# Fitting a minibinder to a Streptomyces SMI1/KNR4 family protein

A tryptophan on a strand near the end of the target, an SMI1/KNR4 family protein from Streptomyces, offers its broad ring to the second and third helices of a 79-residue minibinder. All structures and binding effects described here, however plausible, are computed and not measured.

Target sequence, possibly one domain of the protein: MASSQLPPGWTLEEIRRVSGDREARPLHTARVVTGWPVQSGRLRPEIVLGFHDLCLVKAVNDEDWYMGSLNDDGSVTCWSVYGNFYDALRGL

Starting binder: NKDEENRRLLEEIADEILEEFRSELSEESIEKFKKFGPDFIETFLQPLREIPNDEELREEVVEPFKEILRYRLKNLIAR

Here is the predicted structure of the unmutated complex.
């Protein structure tokens, strides 16, 4: 079982409180994550957080946070970008 | 101009989808939806500019736009 990772300095309770999603949870990173626009190809997820049907993704070697849909097949399609985690949580 | 027409189209679609869920949303959630809407619409104007004026190809942008909005609204309802 791969260890699920939270952003440095954040607890799950804080993430749940700030996002407003009491069921927010870390997800494993072994999943296909694609970015926006179409040509960006795949992202290499380092942290994946689930918020019902939405995800926030932190990618390797990328300072931004990506917001996307958690698809039925477990893949994530990202269509918004935020410059920091707090703003990403508030954008949910 | 084409951008203004496309913006108006996406705004109308967003309003229609909001109305689909309005009775299940708090006033706070409705305000949040309205706050992120303009930036989200601008995100989808870009691919609409790059697509020929072809109804079939335009749907390839409009349908994901609708589906993502529904995901976001359902997410607001669930929390």
């Amino acid at each position: 079982m791969a260890s699920s990772q939270l952003p440095p300095g954040w607890t799950l309770e804080e993430i749940r409180r700030v996002s407003g999603d009491r069921e927010a949870r870390p997800l494993h990173t072994a999943r296909v994550v694609t970015g926006w626009p179409v040509q960006s190809g795949r992202l290499r997820p380092e942290i994946v957080l689930g918020f019902h049907d939405l995800c926030l993704v932190k990618a390797v070697n990328d300072e931004d946070w990506y917001m996307g849909s958690l698809n039925d097949d477990g893949s994530v399609t990202c269509w918004s970008v935020y410059g920091n985690f707090y703003d990403a949580l508030r954008g949910l | 101009n084409k951008d203004e027409e496309n913006r108006r189209l996406l705004e109308e679609i967003a309003d229609e989808i909001l109305e689909e869920f309005r009775s299940e949303l708090s006033e706070e959630s409705i305000e949040k939806f309205k706050k992120f809407g303009p930036d989200f619409i601008e995100t989808f104007l870009q691919p609409l500019r790059e697509i020929p004026n072809d109804e079939e190809l335009r749907e390839e942008v409009v349908e994901p736009f609708k589906e993502i909005l529904r995901y976001r609204l359902k997410n607001l309802i669930a929390r």

That tryptophan is target Trp79. Target residues are always labelled as such, and all others belong to the binder. Each trial mutates the current lead, meaning the best design so far.

## The third helix, the tail and the supporting helices

Q: Ile68 in helix 3 rests on target Trp79. The terminal Arg79 lies against target Gly20, Asp21 and Leu92, hydrogen-bonding to that leucine's backbone. What do p.Ile68Phe and p.Arg79Asp do?

A: Computed binding goes down sharply, and the binder has no reliable placement. An aspartate might be repelled by target Asp21, but the two mutations cannot be judged separately.

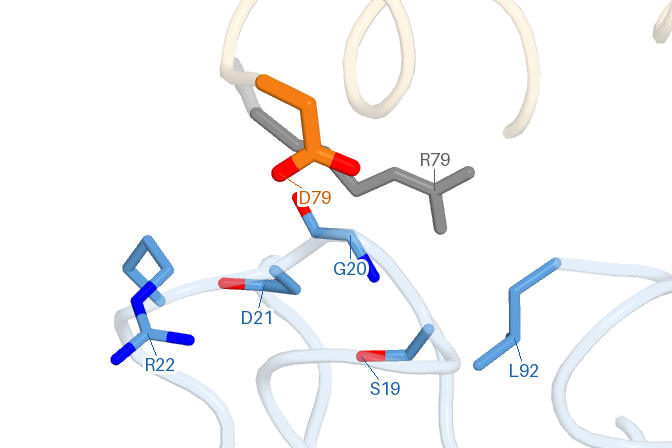
The p.Arg79Asp variant laid onto the earlier pose near target Asp21 and Leu92, with the old side chain gray, the new one orange and target residues blue. Each close-up shows one of several predicted models, with close polar atoms joined by dashes; the text counts only contacts that most of the models share.

Q: Ala14 in helix 1 has no steady target contact, while Asn75 in helix 3 hydrogen-bonds to the backbone of target Phe51 and touches target Leu54. What follows p.Ala14Met with p.Asn75Arg?

A: The pair is predicted to be strongly deleterious, with no trustworthy complex to inspect. Arginine may be too long to reproduce the asparagine's backbone bond.

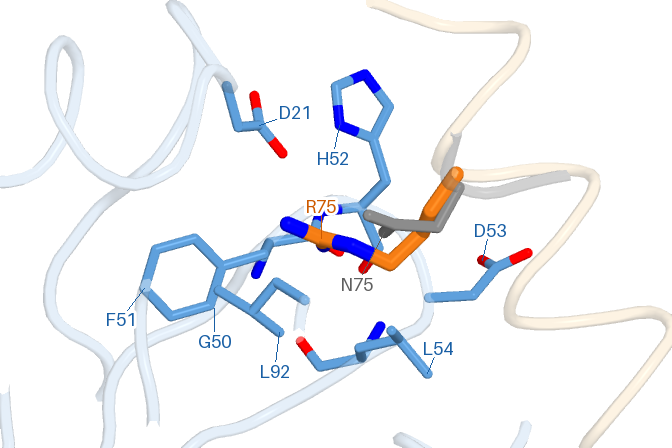
The p.Asn75Arg variant laid onto the earlier pose near target Phe51 and Leu54.

Q: How does the binder respond to p.Phe36Thr, at a helix 2 position without steady target contact, and p.Ile68Trp, at the position resting on target Trp79?

A: Computed binding falls steeply, and no dependable pose emerges. Tryptophan may crowd the interface, or losing Phe36 may disturb the binder's own packing.

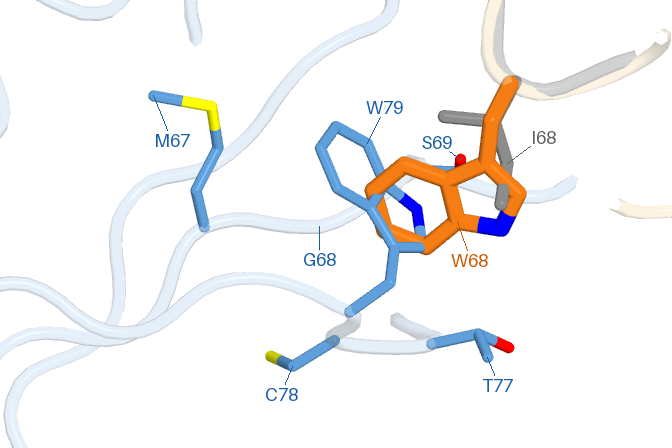
The p.Ile68Trp variant laid onto the earlier pose near target Met67 and Trp79.

Q: What about p.Ile68Met and p.Arg79Gln, replacing the isoleucine on target Trp79 and the arginine beside target Asp21 and Leu92?

A: They are predicted to weaken binding greatly, so the starting design remains the current lead. The pose is again uncertain. Isoleucine's compact shape, arginine's charge or both may be missed.

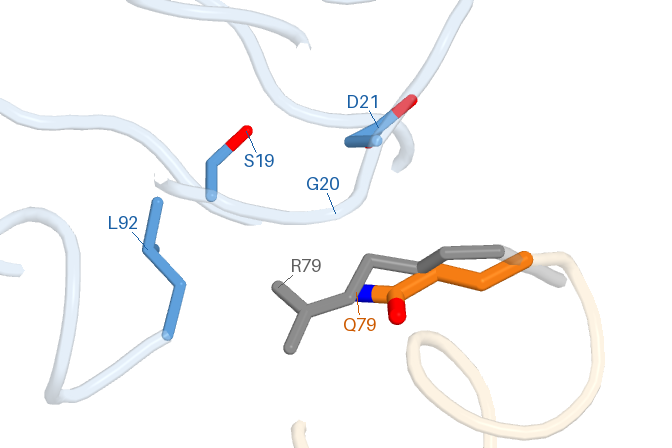
The p.Arg79Gln mutation with target Gly20, Asp21 and Leu92.

Q: In helix 3, Pro64 makes no steady target contact and Tyr71 leans on target Ser69. What comes of p.Pro64Lys and p.Tyr71Ser?

A: Computed binding goes up, and both mutations enter the current lead. Lys64 lies against target Trp36, which Pro47 no longer touches, and Ser71 hydrogen-bonds to target Asp53. Removing a proline may steady the helix, and lysine's long chain suits an aromatic face, though neither mutation is tested alone.

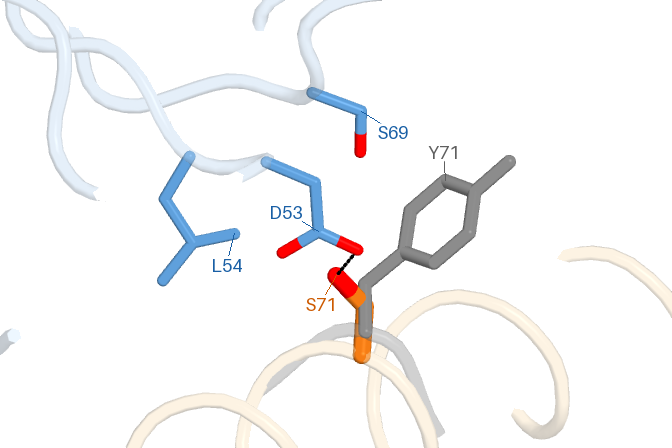
The p.Tyr71Ser mutation with target Asp53, Leu54 and Ser69.

## The tail beside target Asp21

Q: Glu60 in helix 3 grazes target Trp36, and Ala78 touches target His52. Arg79, still beside target Asp21, now bonds to the backbones of target Ser19 and Leu92. How do p.Glu60Asp, p.Ala78Tyr and p.Arg79Phe fare?

A: The combination is predicted to be deleterious. Asp60 has no steady contact, Tyr78 stays on target His52, and Asn75 gains a bond to the backbone of target Asp53. Phe79 keeps the arginine's packing but loses its hydrogen bonds, suggesting that filling this space is not enough.

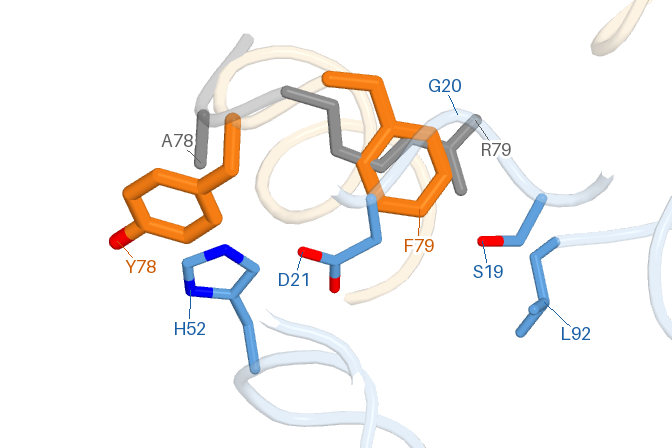
The p.Arg79Phe and p.Ala78Tyr mutations with target Asp21, His52 and Leu92.

Q: Glu50 in helix 2 brushes target Gln39, while Arg79 bridges target Ser19 and Leu92. What happens with p.Glu50His and p.Arg79Thr?

A: Computed binding drops a long way. His50 has no steady contact, and Thr79 touches only target Asp21. Lys32 moves away from the like-charged target Arg90, without saving the design. Threonine is probably too short to span the site.

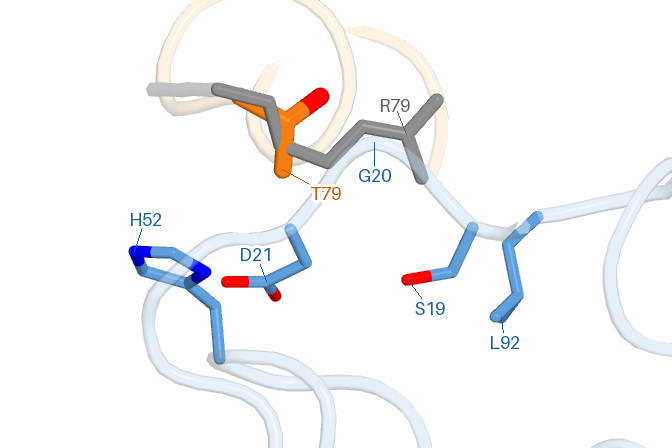
The p.Arg79Thr mutation with target Ser19, Asp21 and Leu92.

## Around the target's Trp36 and Trp79

Q: Thr43 in helix 2 skims target Trp36 and Trp79. Arg72 in helix 3 lies on target Trp79 and bonds to the backbone of target Gly91. What is the effect of p.Thr43Ile with p.Arg72Tyr?

A: They are predicted to weaken binding. Ile43 meets target Pro37, and Lys32 again leaves target Arg90. Tyr72 keeps the backbone bond but loses target Trp79, a plausible cost because arginine stacks well on tryptophan.

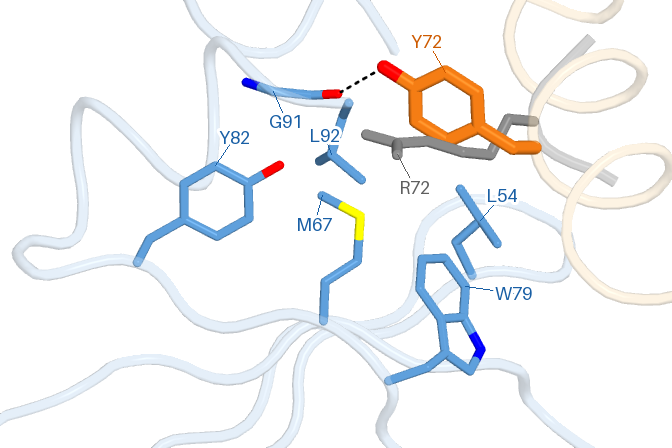
The p.Arg72Tyr mutation with target Trp79 and Gly91.

Q: Phe40 in helix 2 sits on target Trp79, Thr43 skims the site's tryptophans, and Leu57 in helix 3 has no steady target contact. What do p.Phe40Leu, p.Thr43Ile and p.Leu57Phe do?

A: This set is predicted to be beneficial, and all three join the current lead. Leu40 stays on target Trp79, Ile43 settles against target Ser80, and Phe57 remains off the interface. Arg79 loses its bond to target Ser19. The nonpolar face of helix 2 may fit better, although an internal effect of Phe57 is also possible.

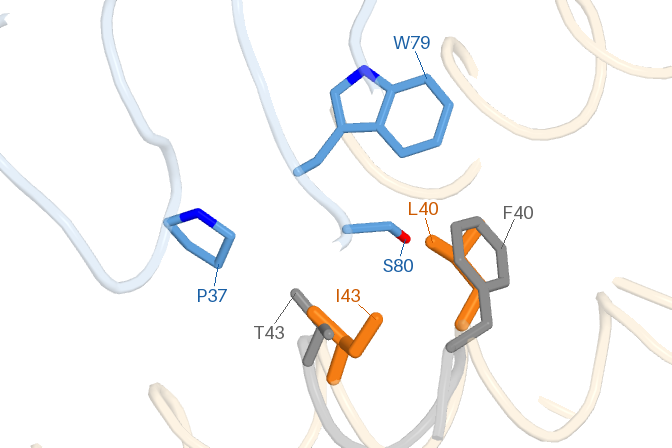
The p.Thr43Ile and p.Phe40Leu mutations with target Pro37, Trp79 and Ser80.

Q: With Ile43 against target Ser80 and Glu60 grazing target Trp36, what follows p.Ile43Thr and p.Glu60Leu?

A: Computed binding goes down. Thr43 only brushes target Pro37 and Trp79, and Leu60 makes no steady contact. Isoleucine probably fills this spot better, though losing Glu60 may contribute.

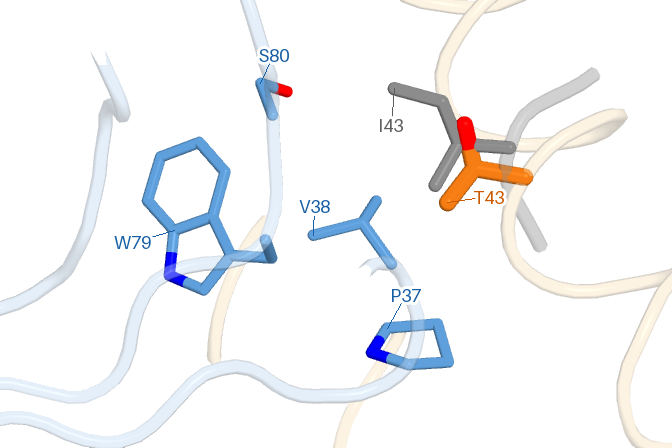
The p.Ile43Thr mutation with target Pro37, Trp79 and Ser80.

## The turn from target Phe51 to Leu54

Q: Lys32 in helix 2 bonds to the backbones of target Arg90 and Leu92, close to that arginine's positive charge. Asn75 bonds to target Asp53 and the backbone of target Phe51. How do p.Lys32His and p.Asn75Asp fare?

A: They are predicted to weaken binding substantially. His32 touches target Gly91 and Leu92, keeping only the bond to the latter. Asp75 bonds to target His52 in place of its former partners and sits near target Asp21, while Ser71 loses its bond to target Asp53. Repulsion between the acids and the missing backbone bonds are likely costs.

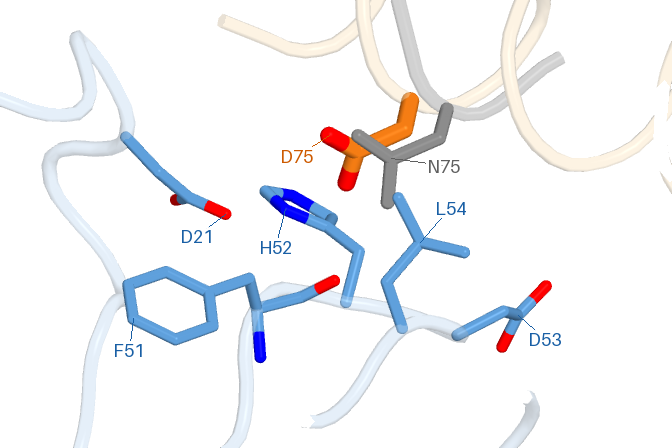
The p.Asn75Asp mutation with target Asp21, Phe51 and His52.

Q: Asn75 bonds to target Phe51 and Asp53, and Leu76 just reaches target Leu92. What comes of p.Asn75Gln and p.Leu76Gln?

A: Computed binding goes down markedly. Gln76 still just reaches target Leu92. Gln75 stays on target Leu54 but bonds to target Asp21 instead. Ser71 loses its hydrogen bond, and Arg79 its packing against target Leu92. The extra length may carry the amide past its backbone partner.

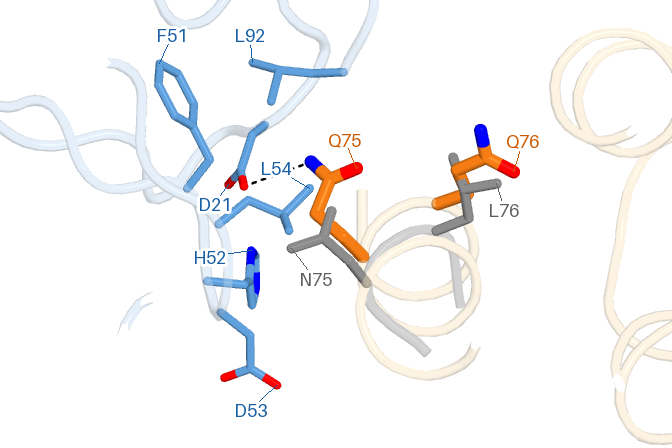
The p.Asn75Gln and p.Leu76Gln mutations with target Asp21, Phe51, Leu54 and Leu92.

## The target's strands and their edges

Q: Glu60 grazes target Trp36, and Ile68 rests on target Trp79. What happens with p.Glu60Leu and p.Ile68Phe?

A: The pair is predicted to be highly deleterious. Leu60 still grazes target Trp36, and Phe68 touches target Met67 and Trp79. Arg79 regains target Ser19 and Gly20, while Ser71 loses its bond. The contacts do not readily explain so large a drop, though the ring may displace the helix.

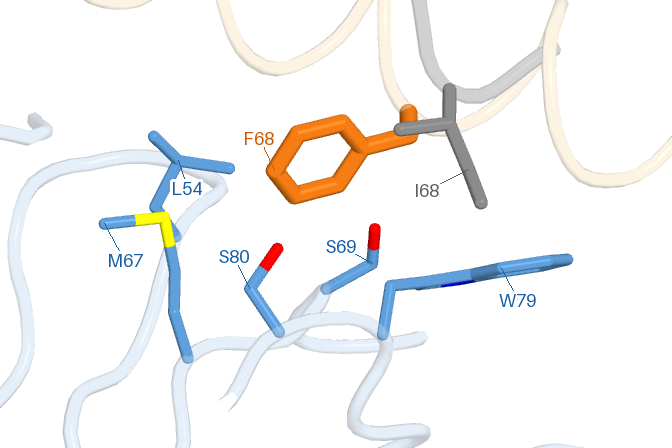
The p.Ile68Phe mutation with target Met67 and Trp79.

Q: Val61 in helix 3 touches target Trp36. Arg72 covers target Met67 and Trp79 while bonding to target Gly91. What do p.Val61Phe and p.Arg72Trp do?

A: Computed binding goes down steeply. Phe61 reaches target Trp36 and Pro37, but Trp72 merely skims target Leu54, Gly91 and Leu92, and Ser71's bond is lost. A rigid ring seems unable to combine packing and backbone bonding as arginine does here.

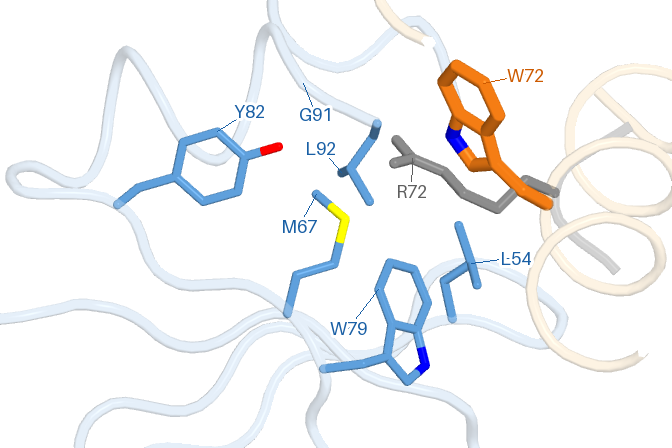
The p.Arg72Trp mutation with target Met67, Trp79 and Gly91.

Q: Ile43 meets target Ser80, Phe44 lies among target Trp36, Pro37 and Trp79, and Arg72 links target Trp79 and Gly91. What about p.Ile43Gln, p.Phe44Tyr and p.Arg72Phe?

A: Together they are predicted to weaken binding greatly. Gln43 touches target Val38 and Ser80, Tyr44 keeps the same neighbours, and Phe36 reaches target Trp79. Phe72 shifts onto target Gly91 and Leu92 without a hydrogen bond, and Ser71's bond also goes. Losing the arginine is again a likely cause.

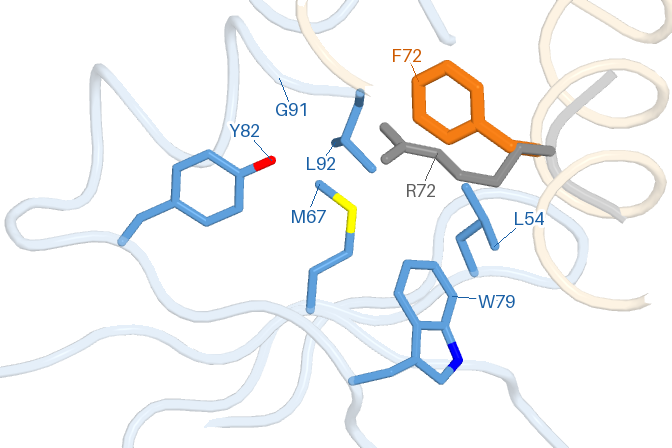
The p.Arg72Phe mutation with target Trp79, Gly91 and Leu92.

Q: Leu40 sits on target Trp79, and Glu60 is at the fringe of target Trp36. How does the binder respond to p.Leu40Met and p.Glu60Lys?

A: A large fall in computed binding follows. Met40 keeps target Trp79, and Lys60 has no steady contact. Although Arg79 regains target Ser19 and Gly20, Ile43 loses target Ser80, Ser71 loses target Asp53, and Arg72 loses target Trp79. Such scattered changes suggest that the whole binder shifts.

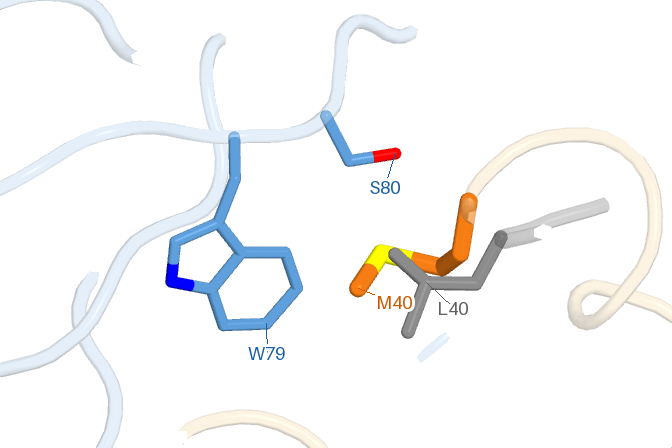
The p.Leu40Met mutation with target Trp79 and Ser80.

Q: Ile51 lies in a loop without steady target contact, and Ser71 hydrogen-bonds to target Asp53. What follows p.Ile51Asn and p.Ser71Ile?

A: They are predicted to strengthen binding, and both are kept. Asn51 stays off the target, while Ile71 trades the hydrogen bond for light touches on target Asp53, Leu54 and Ser69. That bond therefore appears dispensable. The contacts do not explain the gain, which could arise within the binder's own helix or loop.

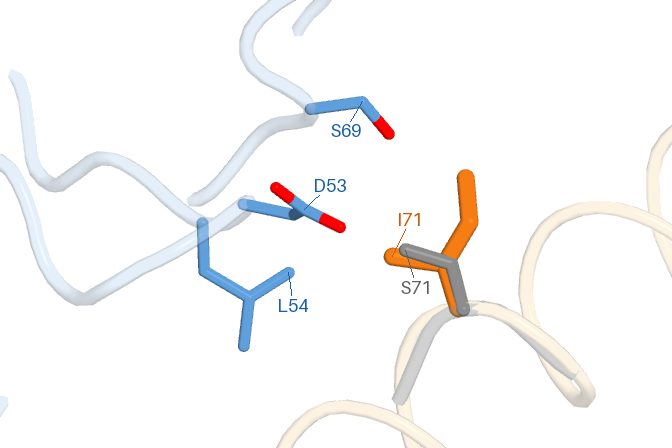
The p.Ser71Ile mutation with target Asp53, Leu54 and Ser69.

## The whole interface

The best design carries p.Phe40Leu, p.Thr43Ile, p.Ile51Asn, p.Leu57Phe, p.Pro64Lys and p.Tyr71Ile. Its computed binding is far better than the starting design's, and its interface is modelled with confidence.

Final binder: NKDEENRRLLEEIADEILEEFRSELSEESIEKFKKFGPDLIEIFLQPLRENPNDEEFREEVVEKFKEILRIRLKNLIAR

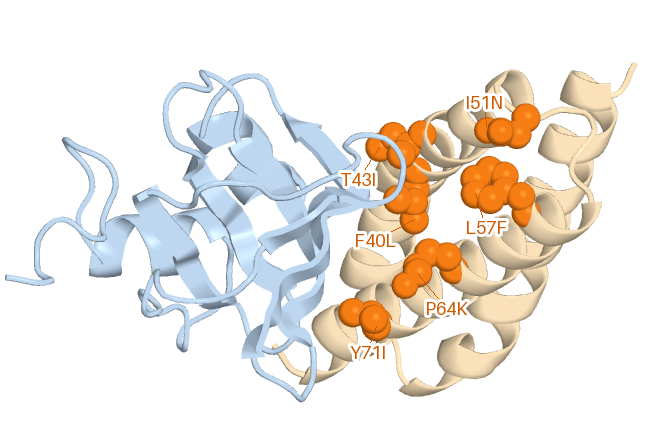
The final complex, with the target pale blue, the binder pale orange and side chains that differ from the start as orange spheres.

Because mutations come in groups, preferences at single positions are inferences. The predictions favor covering target Trp79 with compact Ile68 and long Arg72, and target Trp36 with aromatic Phe44, small nonpolar Val61 and the chain of Lys64. They also favor branched, nonpolar Ile43 against target Ser80. Position 71 needs neither a ring nor a hydrogen bond.

Around this packing, the favored polar side chains bond to the target's backbone: Lys32 to target Arg90 and Leu92, Arg72 to target Gly91, short, neutral Asn75 to target Phe51, and Arg79 to target Leu92, beside the acidic target Asp21. The predictions argue against rings or methionine at binder position 68, aromatics at 72, longer or acidic residues at 75, and giving up the long, positive side chain at 79.